The nanobody covers a surface of a SUKH-4 immunity protein from Actinomycetes that is made largely of loops and neighbouring helices, with acidic side chains scattered among hydrophobic ones.

Target sequence: MPLDEQQTWALLRELDEPGHWEVPHDFDGPAARARFERLAERLERLFDCSCEVDRHVQDASHLGRIVIPADATAALDQVTVTVSNFGGLVAVTLGNPGSYDEDEEREFFPASVRRRLEDELEALGYLPVSEHPLWTKYTGISGFDALYPPDRPPSWWDRFFDYL

Starting nanobody: QVQLVETGGGLVQAGGSLRLSCATSGFTFSNDRMGWYRQAPGKERELVASINSNGLTLYADSVKGRFTISRDNAKNTISLEMNSLKPDDTAVYYCNIRSRGPGLRGNWGQGTQVTVSS

The two are predicted to dock like this:
């Protein structure tokens, strides 16, 4: 089960380190990459597919993305798995991140497929989180918002799951 | 570089029809959910229709039954056929990828003006 919204907010605020916007201060790059590669292999086996894997990500708060093609699941679009550099956080989205609102996701992304995918994530020690509350304006105290123009403030999604 | 060019707007009497077209370049078109948006003076831009790569369409209640979105992946275009137009449909119309993130949210075209007179 993914964290509920209150648990998600508490964790995000705890992970929001000043001055460490790409990776946490104690980031173990080789270990993080090894776990990500294991995830990609498990998802390809689970769905019997060749997933598109973006593993060369720089200047970002996320480590990589895995795209499960639509014809490998019962979902009506591709499924995207975005792995954060922080806290073992992972977001599972219908389509590219931000493509569907919560009601549309509920209608078009089968709960059973999401549950099977999240079970694999949890088995590897990842923490699945919902994308939907993260699209709100970043309100943390780390100074992350100073990286952005005042008329284009970042979201919490930008803080943990996207390019800087 | 992402480019979005909207065409097909104009002045039309209430009850009339228009067909908008959007030419896109500079990004992978075939995998993205695309949308038509509109912005009336003094209002926020709102999504009116969207279509995914497999042709699944979704519409705002205010245009449902009157507007039809379509896409041609080979030509990298999306279209909006607007029928039974009302004065309340008056707005600048824009196309874009449907996304809430920082991806294309800053890459809007000029839009195309639709004016519906009573």
């Amino acid at each position: 089960m993914p964290l509920d919204e209150q648990q998600t907010w508490a964790l995000l605020r705890e992970l929001d380190e000043p001055g460490h916007w790409e990776v946490p201060h104690d980031f173990d790059g080789p270990a993080a990459r090894a776990r990500f590669e294991r995830l990609a292999e498990r998802l390809e086996r689970l769905f019997d597919c060749s997933c598109e894997v973006d593993r060369h990500v720089q200047d970002a708060s996320h480590l990589g993305r895995i795209v499960i093609p639509a014809d490998a699941t019962a979902a009506l679009d591709q499924v995207t798995v975005t792995v954060s550099n922080f806290g073992g956080l992972v977001a599972v989205t219908l389509g590219n991140p931000g493509s569907y609102d919560e009601d549309e996701e509920r209608e078009f992304f089968p709960a059973s497929v999401r549950r099977r995918l999240e079970d694999e994530l949890e088995a590897l020690g990842y923490l699945p989180v919902s994308e939907h509350p993260l699209w709100t304006k970043y309100t943390g105290i780390s100074g992350f918002d100073a990286l952005y123009p005042p008329d284009r403030p970042p979201s919490w999604w930008d803080r943990f799951f996207d390019y800087l | 570089q992402v480019q979005l060019v909207e065409t097909g707007g104009g002045l039309v009497q209430a009850g009339g029809s228009l067909r908008l077209s959007c030419a896109t370049s500079g990004f992978t078109f075939s995998n993205d959910r695309m949308g038509w948006y509109r912005q009336a003076p003094g209002k926020e831009r709102e999504l009116v229709a969207s279509i995914n790569s497999n042709g699944l369409t979704l519409y705002a209640d205010s245009v449902k039954g009157r507007f039809t979105i379509s896409r041609d992946n080979a030509k990298n275009t999306i279209s909006l056929e607007m029928n039974s137009l009302k004065p309340d449909d008056t707005a600048v119309y824009y196309c874009n990828i449907r996304s809430r993130g920082p991806g294309l949210r800053g890459n809007w075209g000029q839009g195309t003006q639709v004016t519906v007179s009573s």

Numbering runs sequentially along each chain, without an antibody scheme. Nothing here is measured experimentally: structures and binding effects alike are computed.

At the start, the binder's CDR1 and CDR2 meet the target's Leu76, Asn96, Tyr100, Glu104 and Phe108, while CDR3 reaches across to its His132, Trp135 and Asp162. Each design alters the baseline, the best binder so far.

## Design 1: Arg33 to Lys

The model says Arg33 to Lys, in CDR1, weakens the interface. The arginine lies against the target's Tyr100 and hydrogen-bonds to it, whereas the lysine variant has no reliable pose. Positive charge alone seems not to replace the flat guanidinium group.

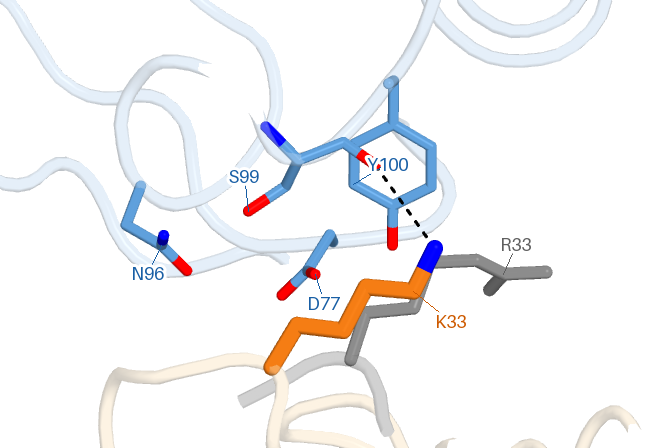
Arg33 to Lys near the target's Ser99 and Tyr100, with the old side chain gray, the new one orange and target residues blue. Only one of the repeated predictions is pictured each time, with dashes for its possible hydrogen bonds; the text counts only contacts that most of the models share.

## Design 2: Arg98 to Asp

With Arg98 to Asp, in CDR3, predicted binding holds. Salt bridges to the target's Asp101 and Glu104 disappear, and the aspartate only grazes its Ser99. The binder's Arg33 takes over the pairing with Glu104, which may cushion the loss. The baseline keeps Arg98.

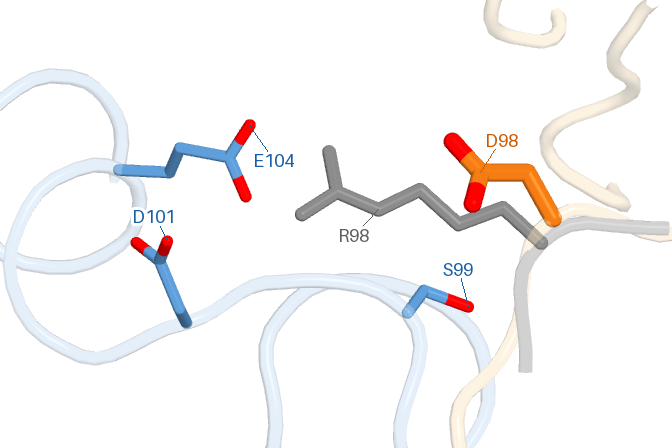
Arg98 to Asp with the target's Ser99, Asp101 and Glu104.

## Design 3: Leu56 to Ser

Relative to the baseline, Leu56 to Ser seems to disfavor the modelled complex. This CDR2 leucine rests against the target's Leu76, and with serine the binder cannot be placed with confidence. A small polar side chain probably leaves that hydrophobic patch uncovered.

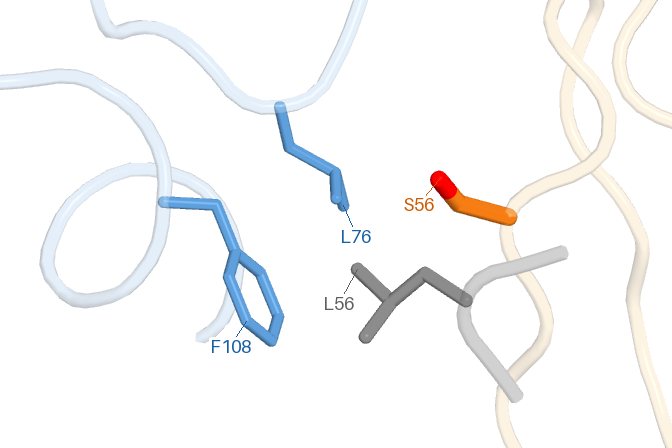
Leu56 to Ser beside the target's Leu76 and Phe108.

## Design 4: Asn52 to Asp

Asn52 to Asp, placed in the baseline's CDR2, shifts predicted binding sharply for the worse. The asparagine hydrogen-bonds to the target's Tyr100; the variant finds no convincing pose. Aspartate keeps the shape but trades a hydrogen-bond donor for a negative charge, probably unwelcome near the target's Asp77.

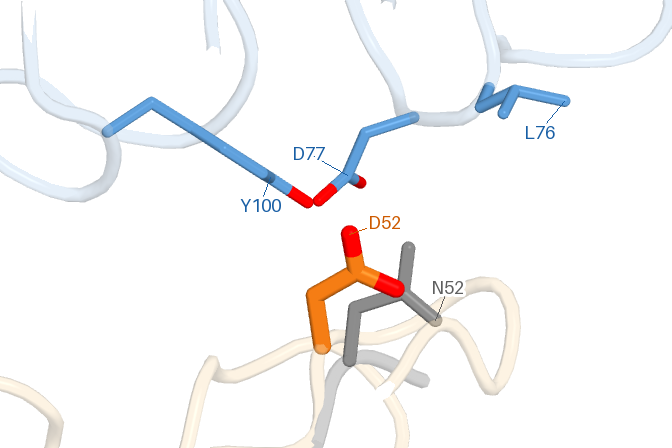
Asn52 to Asp, laid onto the earlier pose, with the target's Leu76, Asp77 and Tyr100.

## Design 5: Asn54 to Tyr

The Asn54 to Tyr variant is expected to be far better able to bind. The CDR2 asparagine has no lasting contact, but the tyrosine lies against the target's Ala70 and Asp77, and the binder's Asn52 now also nestles against Asp77. The larger side chain appears to cover unused surface. This becomes the baseline.

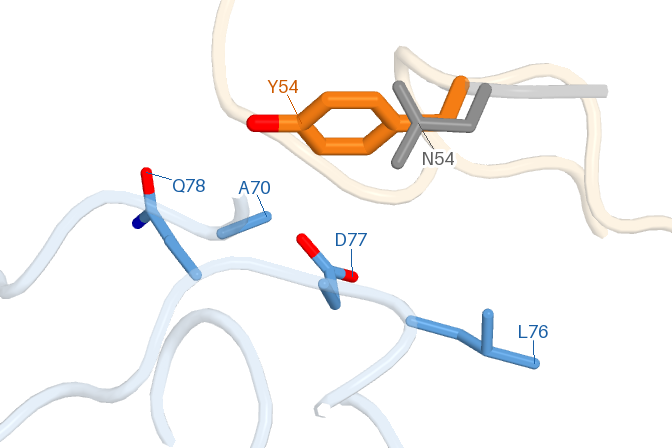
Asn54 to Tyr with the target's Ala70, Leu76, Asp77 and Gln78.

## Design 6: Arg33 to Lys, with Tyr54 present

In this background, the model says Arg33 to Lys greatly weakens the interface. Lysine still lies along the target's Ser99 and Tyr100 and gains a salt bridge to its Glu104, but loses the hydrogen bond to Tyr100. The binder's Leu58 and Arg98 also lose their hold on that loop, suggesting that Arg33 helps organize its neighbours.

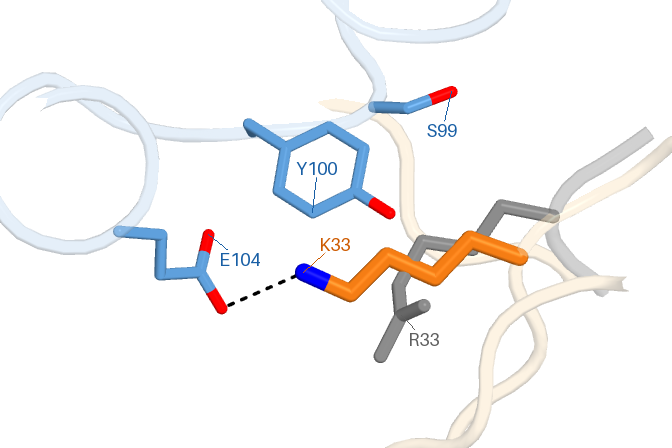
Arg33 to Lys with the target's Ser99, Tyr100 and Glu104.

## Design 7: Asn52 to Lys

With Asn52 to Lys, predicted binding worsens greatly. In this baseline the asparagine hydrogen-bonds to the target's Asp77, Tyr100 and Leu76 backbone. Lysine might seem a natural partner for Asp77, yet no dependable pose emerges, perhaps because it is too long for the site.

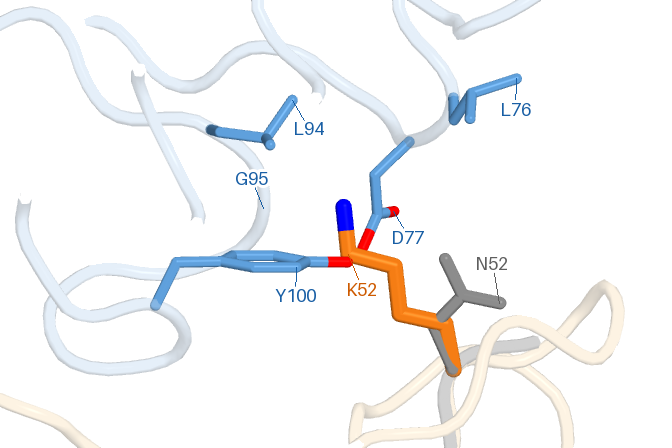
Asn52 to Lys, laid onto the earlier pose, with the target's Leu76, Asp77, Leu94, Gly95 and Tyr100.

## Design 8: Asn52 to Ala

Against the baseline, Asn52 to Ala seems strongly to disfavor the computed complex. Alanine makes none of the asparagine's hydrogen bonds and only brushes the target's Asp77 and Tyr100. Since it adds neither bulk nor charge, the result suggests that the amide itself matters.

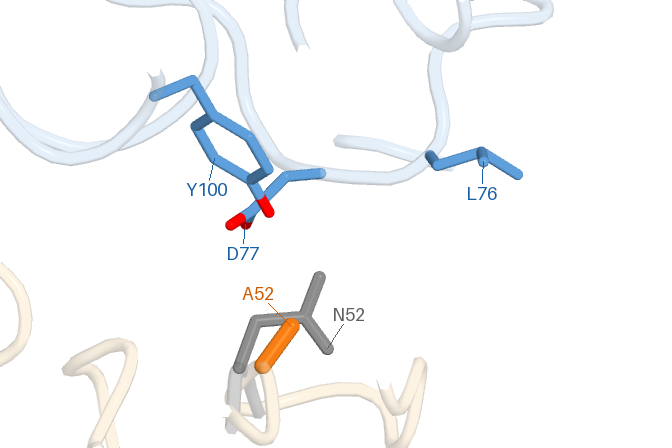
Asn52 to Ala with the target's Leu76, Asp77 and Tyr100.

## Design 9: Arg105 to Asn

Arg105 to Asn, in CDR3, leaves predicted binding about where it was. Here the arginine only skims the target's Arg152 and Tyr163, and asparagine skims Arg152, so there seems little to lose. The baseline keeps Arg105.

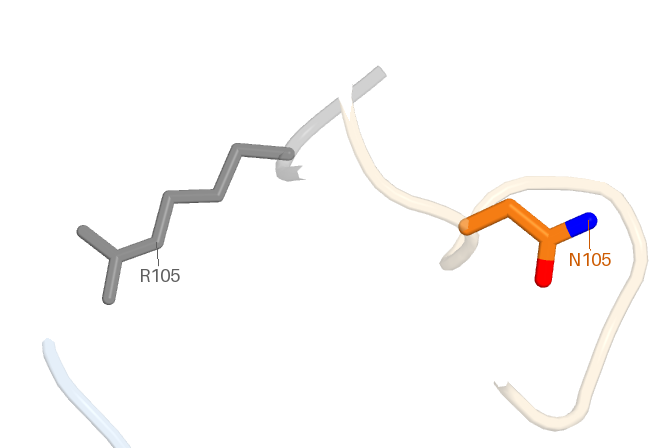
Arg105 to Asn, with the old binder laid onto the new pose and no target residue close enough to draw.

## Design 10: Arg33 to His

The Arg33 to His variant is expected to be much less able to bind. Arginine's contacts with the target's Ser99 and Tyr100 give way to an uncertain pose. Histidine is flat too, but shorter and mostly uncharged; together with lysine, it suggests that the site needs both arginine's reach and its head group.

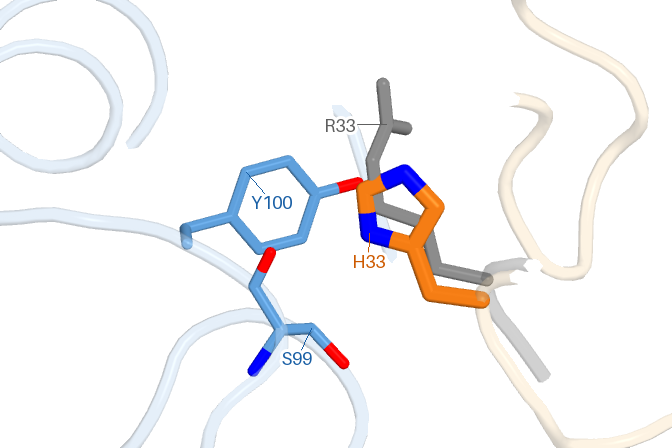
Arg33 to His beside the target's Ser99 and Tyr100.

## Design 11: Gly101 to Phe

The model says Gly101 to Phe, in CDR3, weakens the interface severely. The ring settles against the target's Trp135, which glycine hardly reaches, but the binder's Asn52 loses its bond to the target's Asp77, and its Leu58 leaves the target's Tyr100. Bulk here may disturb how the binder sits, though the contacts do not fully explain so large a loss.

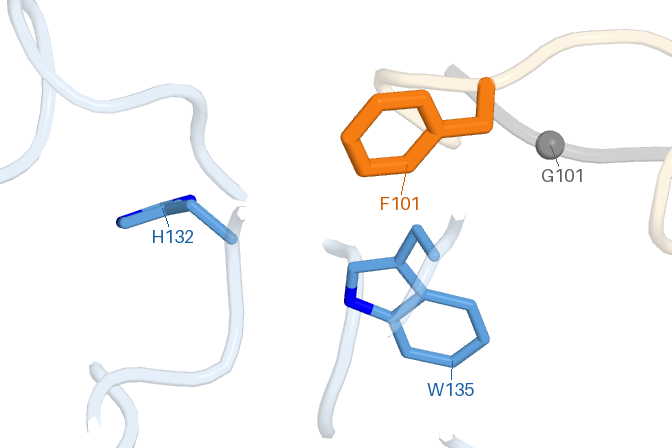
Gly101 to Phe near the target's His132 and Trp135, with the old binder laid onto the new pose.

## Design 12: Tyr54 to His

With Tyr54 to His, predicted binding worsens. Histidine keeps the contact with the target's Ala70 but not with its Asp77, and the binder's Asn52 loses its hydrogen bond to Asp77. A smaller, more polar ring apparently covers this patch less well.

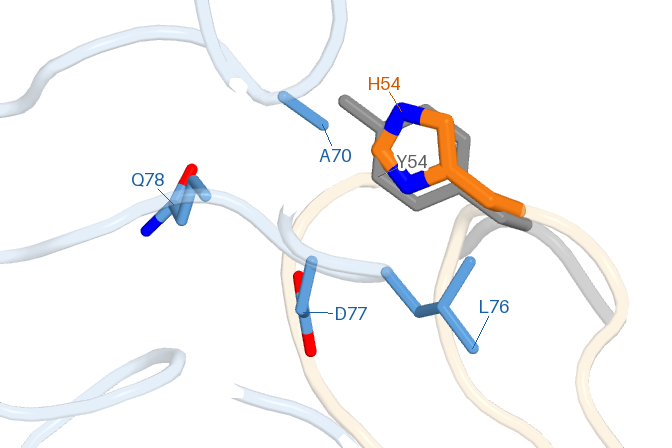
Tyr54 to His with the target's Ala70, Leu76, Asp77 and Gln78.

## Design 13: Gly103 to Ser

Relative to the baseline, Gly103 to Ser seems to favor the modelled complex. The CDR3 glycine has no persistent contact, and serine only brushes the target's Pro153 and Asp158, too little to explain the gain. It may instead restrain a flexible loop. Ser103 joins Tyr54 in the baseline.

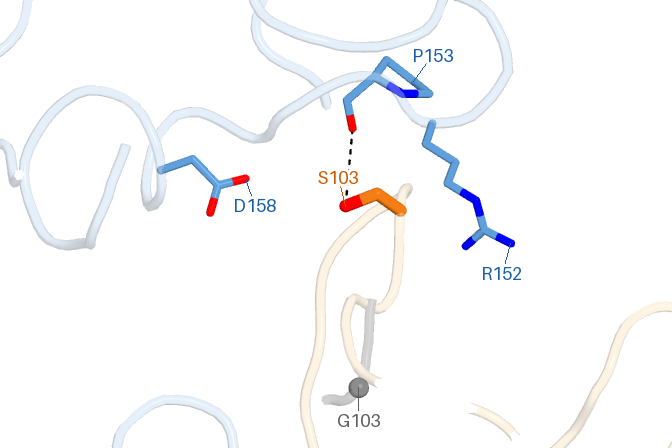
Gly103 to Ser near the target's Arg152, Pro153 and Asp158, with the old binder laid onto the new pose.

## Design 14: Tyr54 to Leu

Tyr54 to Leu leaves predicted binding essentially unchanged. Leucine meets the target's Ala70, Leu76 and Asp77 only lightly, where tyrosine lies firmly against Ala70 and Asp77. Given the results with asparagine and histidine, nonpolar bulk seems to matter more than an aromatic ring. Tyr54 stays.

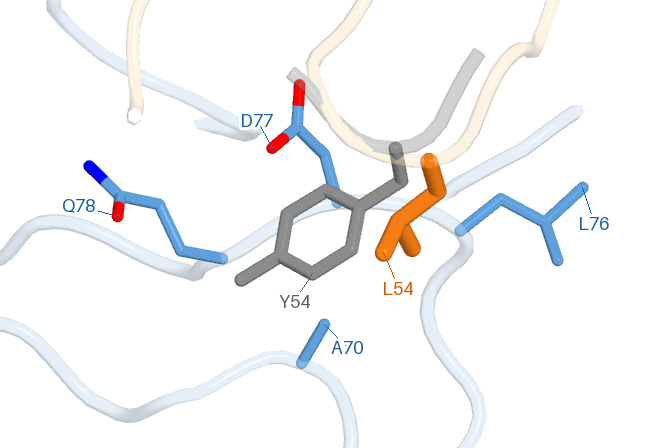
Tyr54 to Leu with the target's Ala70, Leu76, Asp77 and Gln78.

## Design 15: Tyr54 to Asp and Arg105 to Tyr

The variant combining Tyr54 to Asp with Arg105 to Tyr is expected to be far less able to bind. The binder's Asp54 makes no stable contact, and its Asn52 loses hydrogen bonds to the target's Tyr100 and Leu76 backbone. Tyr105 rests on the target's Pro153, replacing a salt bridge that Arg105 makes to its Asp158 in this baseline. An acid beside the target's Asp77 is a plausible cause, but the two changes cannot be separated.

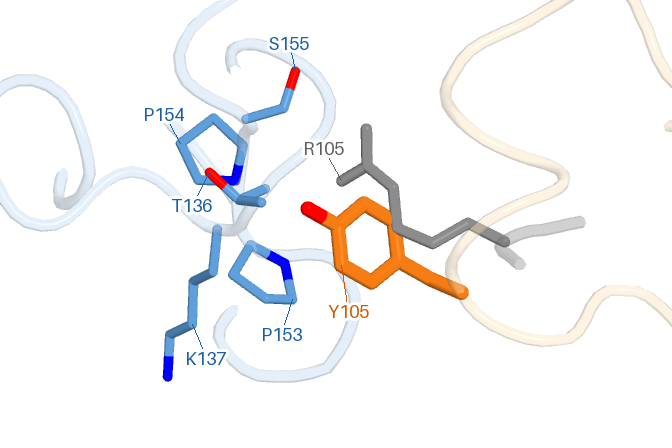
Arg105 to Tyr near the target's Thr136, Lys137, Pro153, Pro154 and Ser155, with the old binder laid onto the new pose.

## Design 16: Asn31 to His

The model says Asn31 to His, in CDR1, weakens the interface. Asparagine only grazes the target's Glu52, Gln78 and Asn96, while histidine gains a hydrogen bond to Gln78. The contacts do not account for the decline.

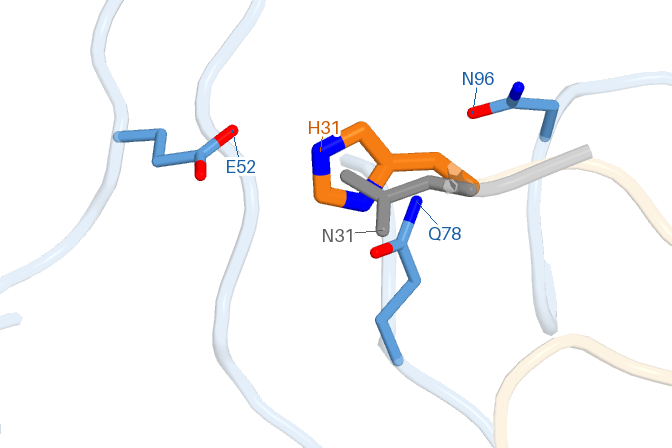
Asn31 to His with the target's Glu52, Gln78 and Asn96.

## Design 17: Arg98 to Val and Gly101 to Ser

With Arg98 to Val and Gly101 to Ser together, predicted binding improves. The pose shifts. Valine gives up the salt bridge to the target's Glu104 but hydrogen-bonds to its Ser99 through the backbone, and the binder's Arg33 again takes up Glu104. Ser101 lies against the target's Trp135 and hydrogen-bonds to its Asp162, perhaps fitting where phenylalanine is too large. Neither change is tested alone, so neither can take the credit. Both enter the baseline.

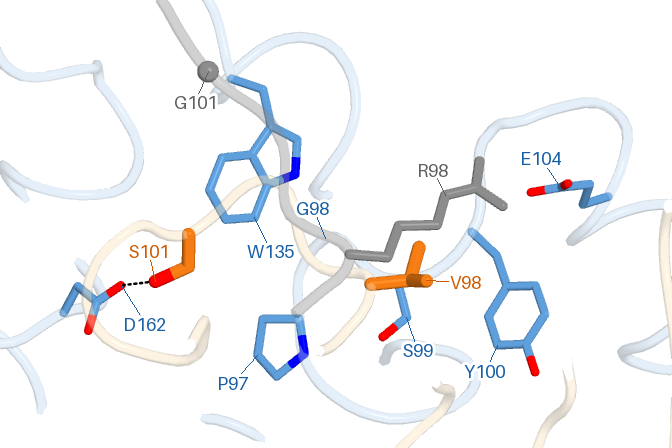
Arg98 to Val and Gly101 to Ser with the target's Gly98, Ser99, Glu104, Trp135 and Asp162.

## What this target wants

Design 17 is the best overall, carrying Asn54 to Tyr, Arg98 to Val, Gly101 to Ser and Gly103 to Ser. It is predicted to bind far better than the start, with a confidently modelled interface.

Final nanobody: QVQLVETGGGLVQAGGSLRLSCATSGFTFSNDRMGWYRQAPGKERELVASINSYGLTLYADSVKGRFTISRDNAKNTISLEMNSLKPDDTAVYYCNIVSRSPSLRGNWGQGTQVTVSS

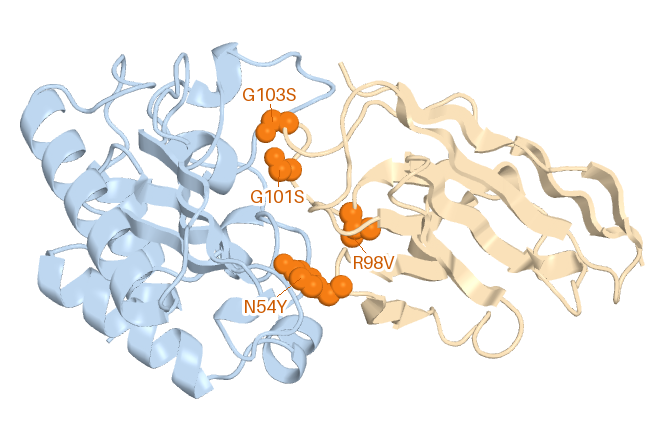
The whole final complex, with the target pale blue, the binder pale orange and side chains that differ from the start as orange spheres.

The predictions favor keeping the binder's Arg33 and Asn52 around the target's Tyr100, since every replacement tried fares worse. Beside them, they favor hydrophobic cover: tyrosine or leucine at binder position 54, over the target's Ala70 and Asp77, and Leu56 against its Leu76 and Phe108. The binder's Asp32 and Leu58 also contact the target, but are untested.

In CDR3, the binder's Arg100, also untested, spans the target's Gly98, Glu131, His132 and Trp135. The favored design flanks it with small polar side chains, Ser101 and Ser103, both hydrogen-bonded to the target's Asp162. Arginine appears dispensable at binder position 98, and probably at 105.

The predictions argue against changing the size or charge of the binder's Asn52, putting polar substitutes at 54 or 56, or placing a bulky ring at 101 or histidine at 31. A new contact alone is a poor guide, since several designs gain one and are still predicted to bind less well.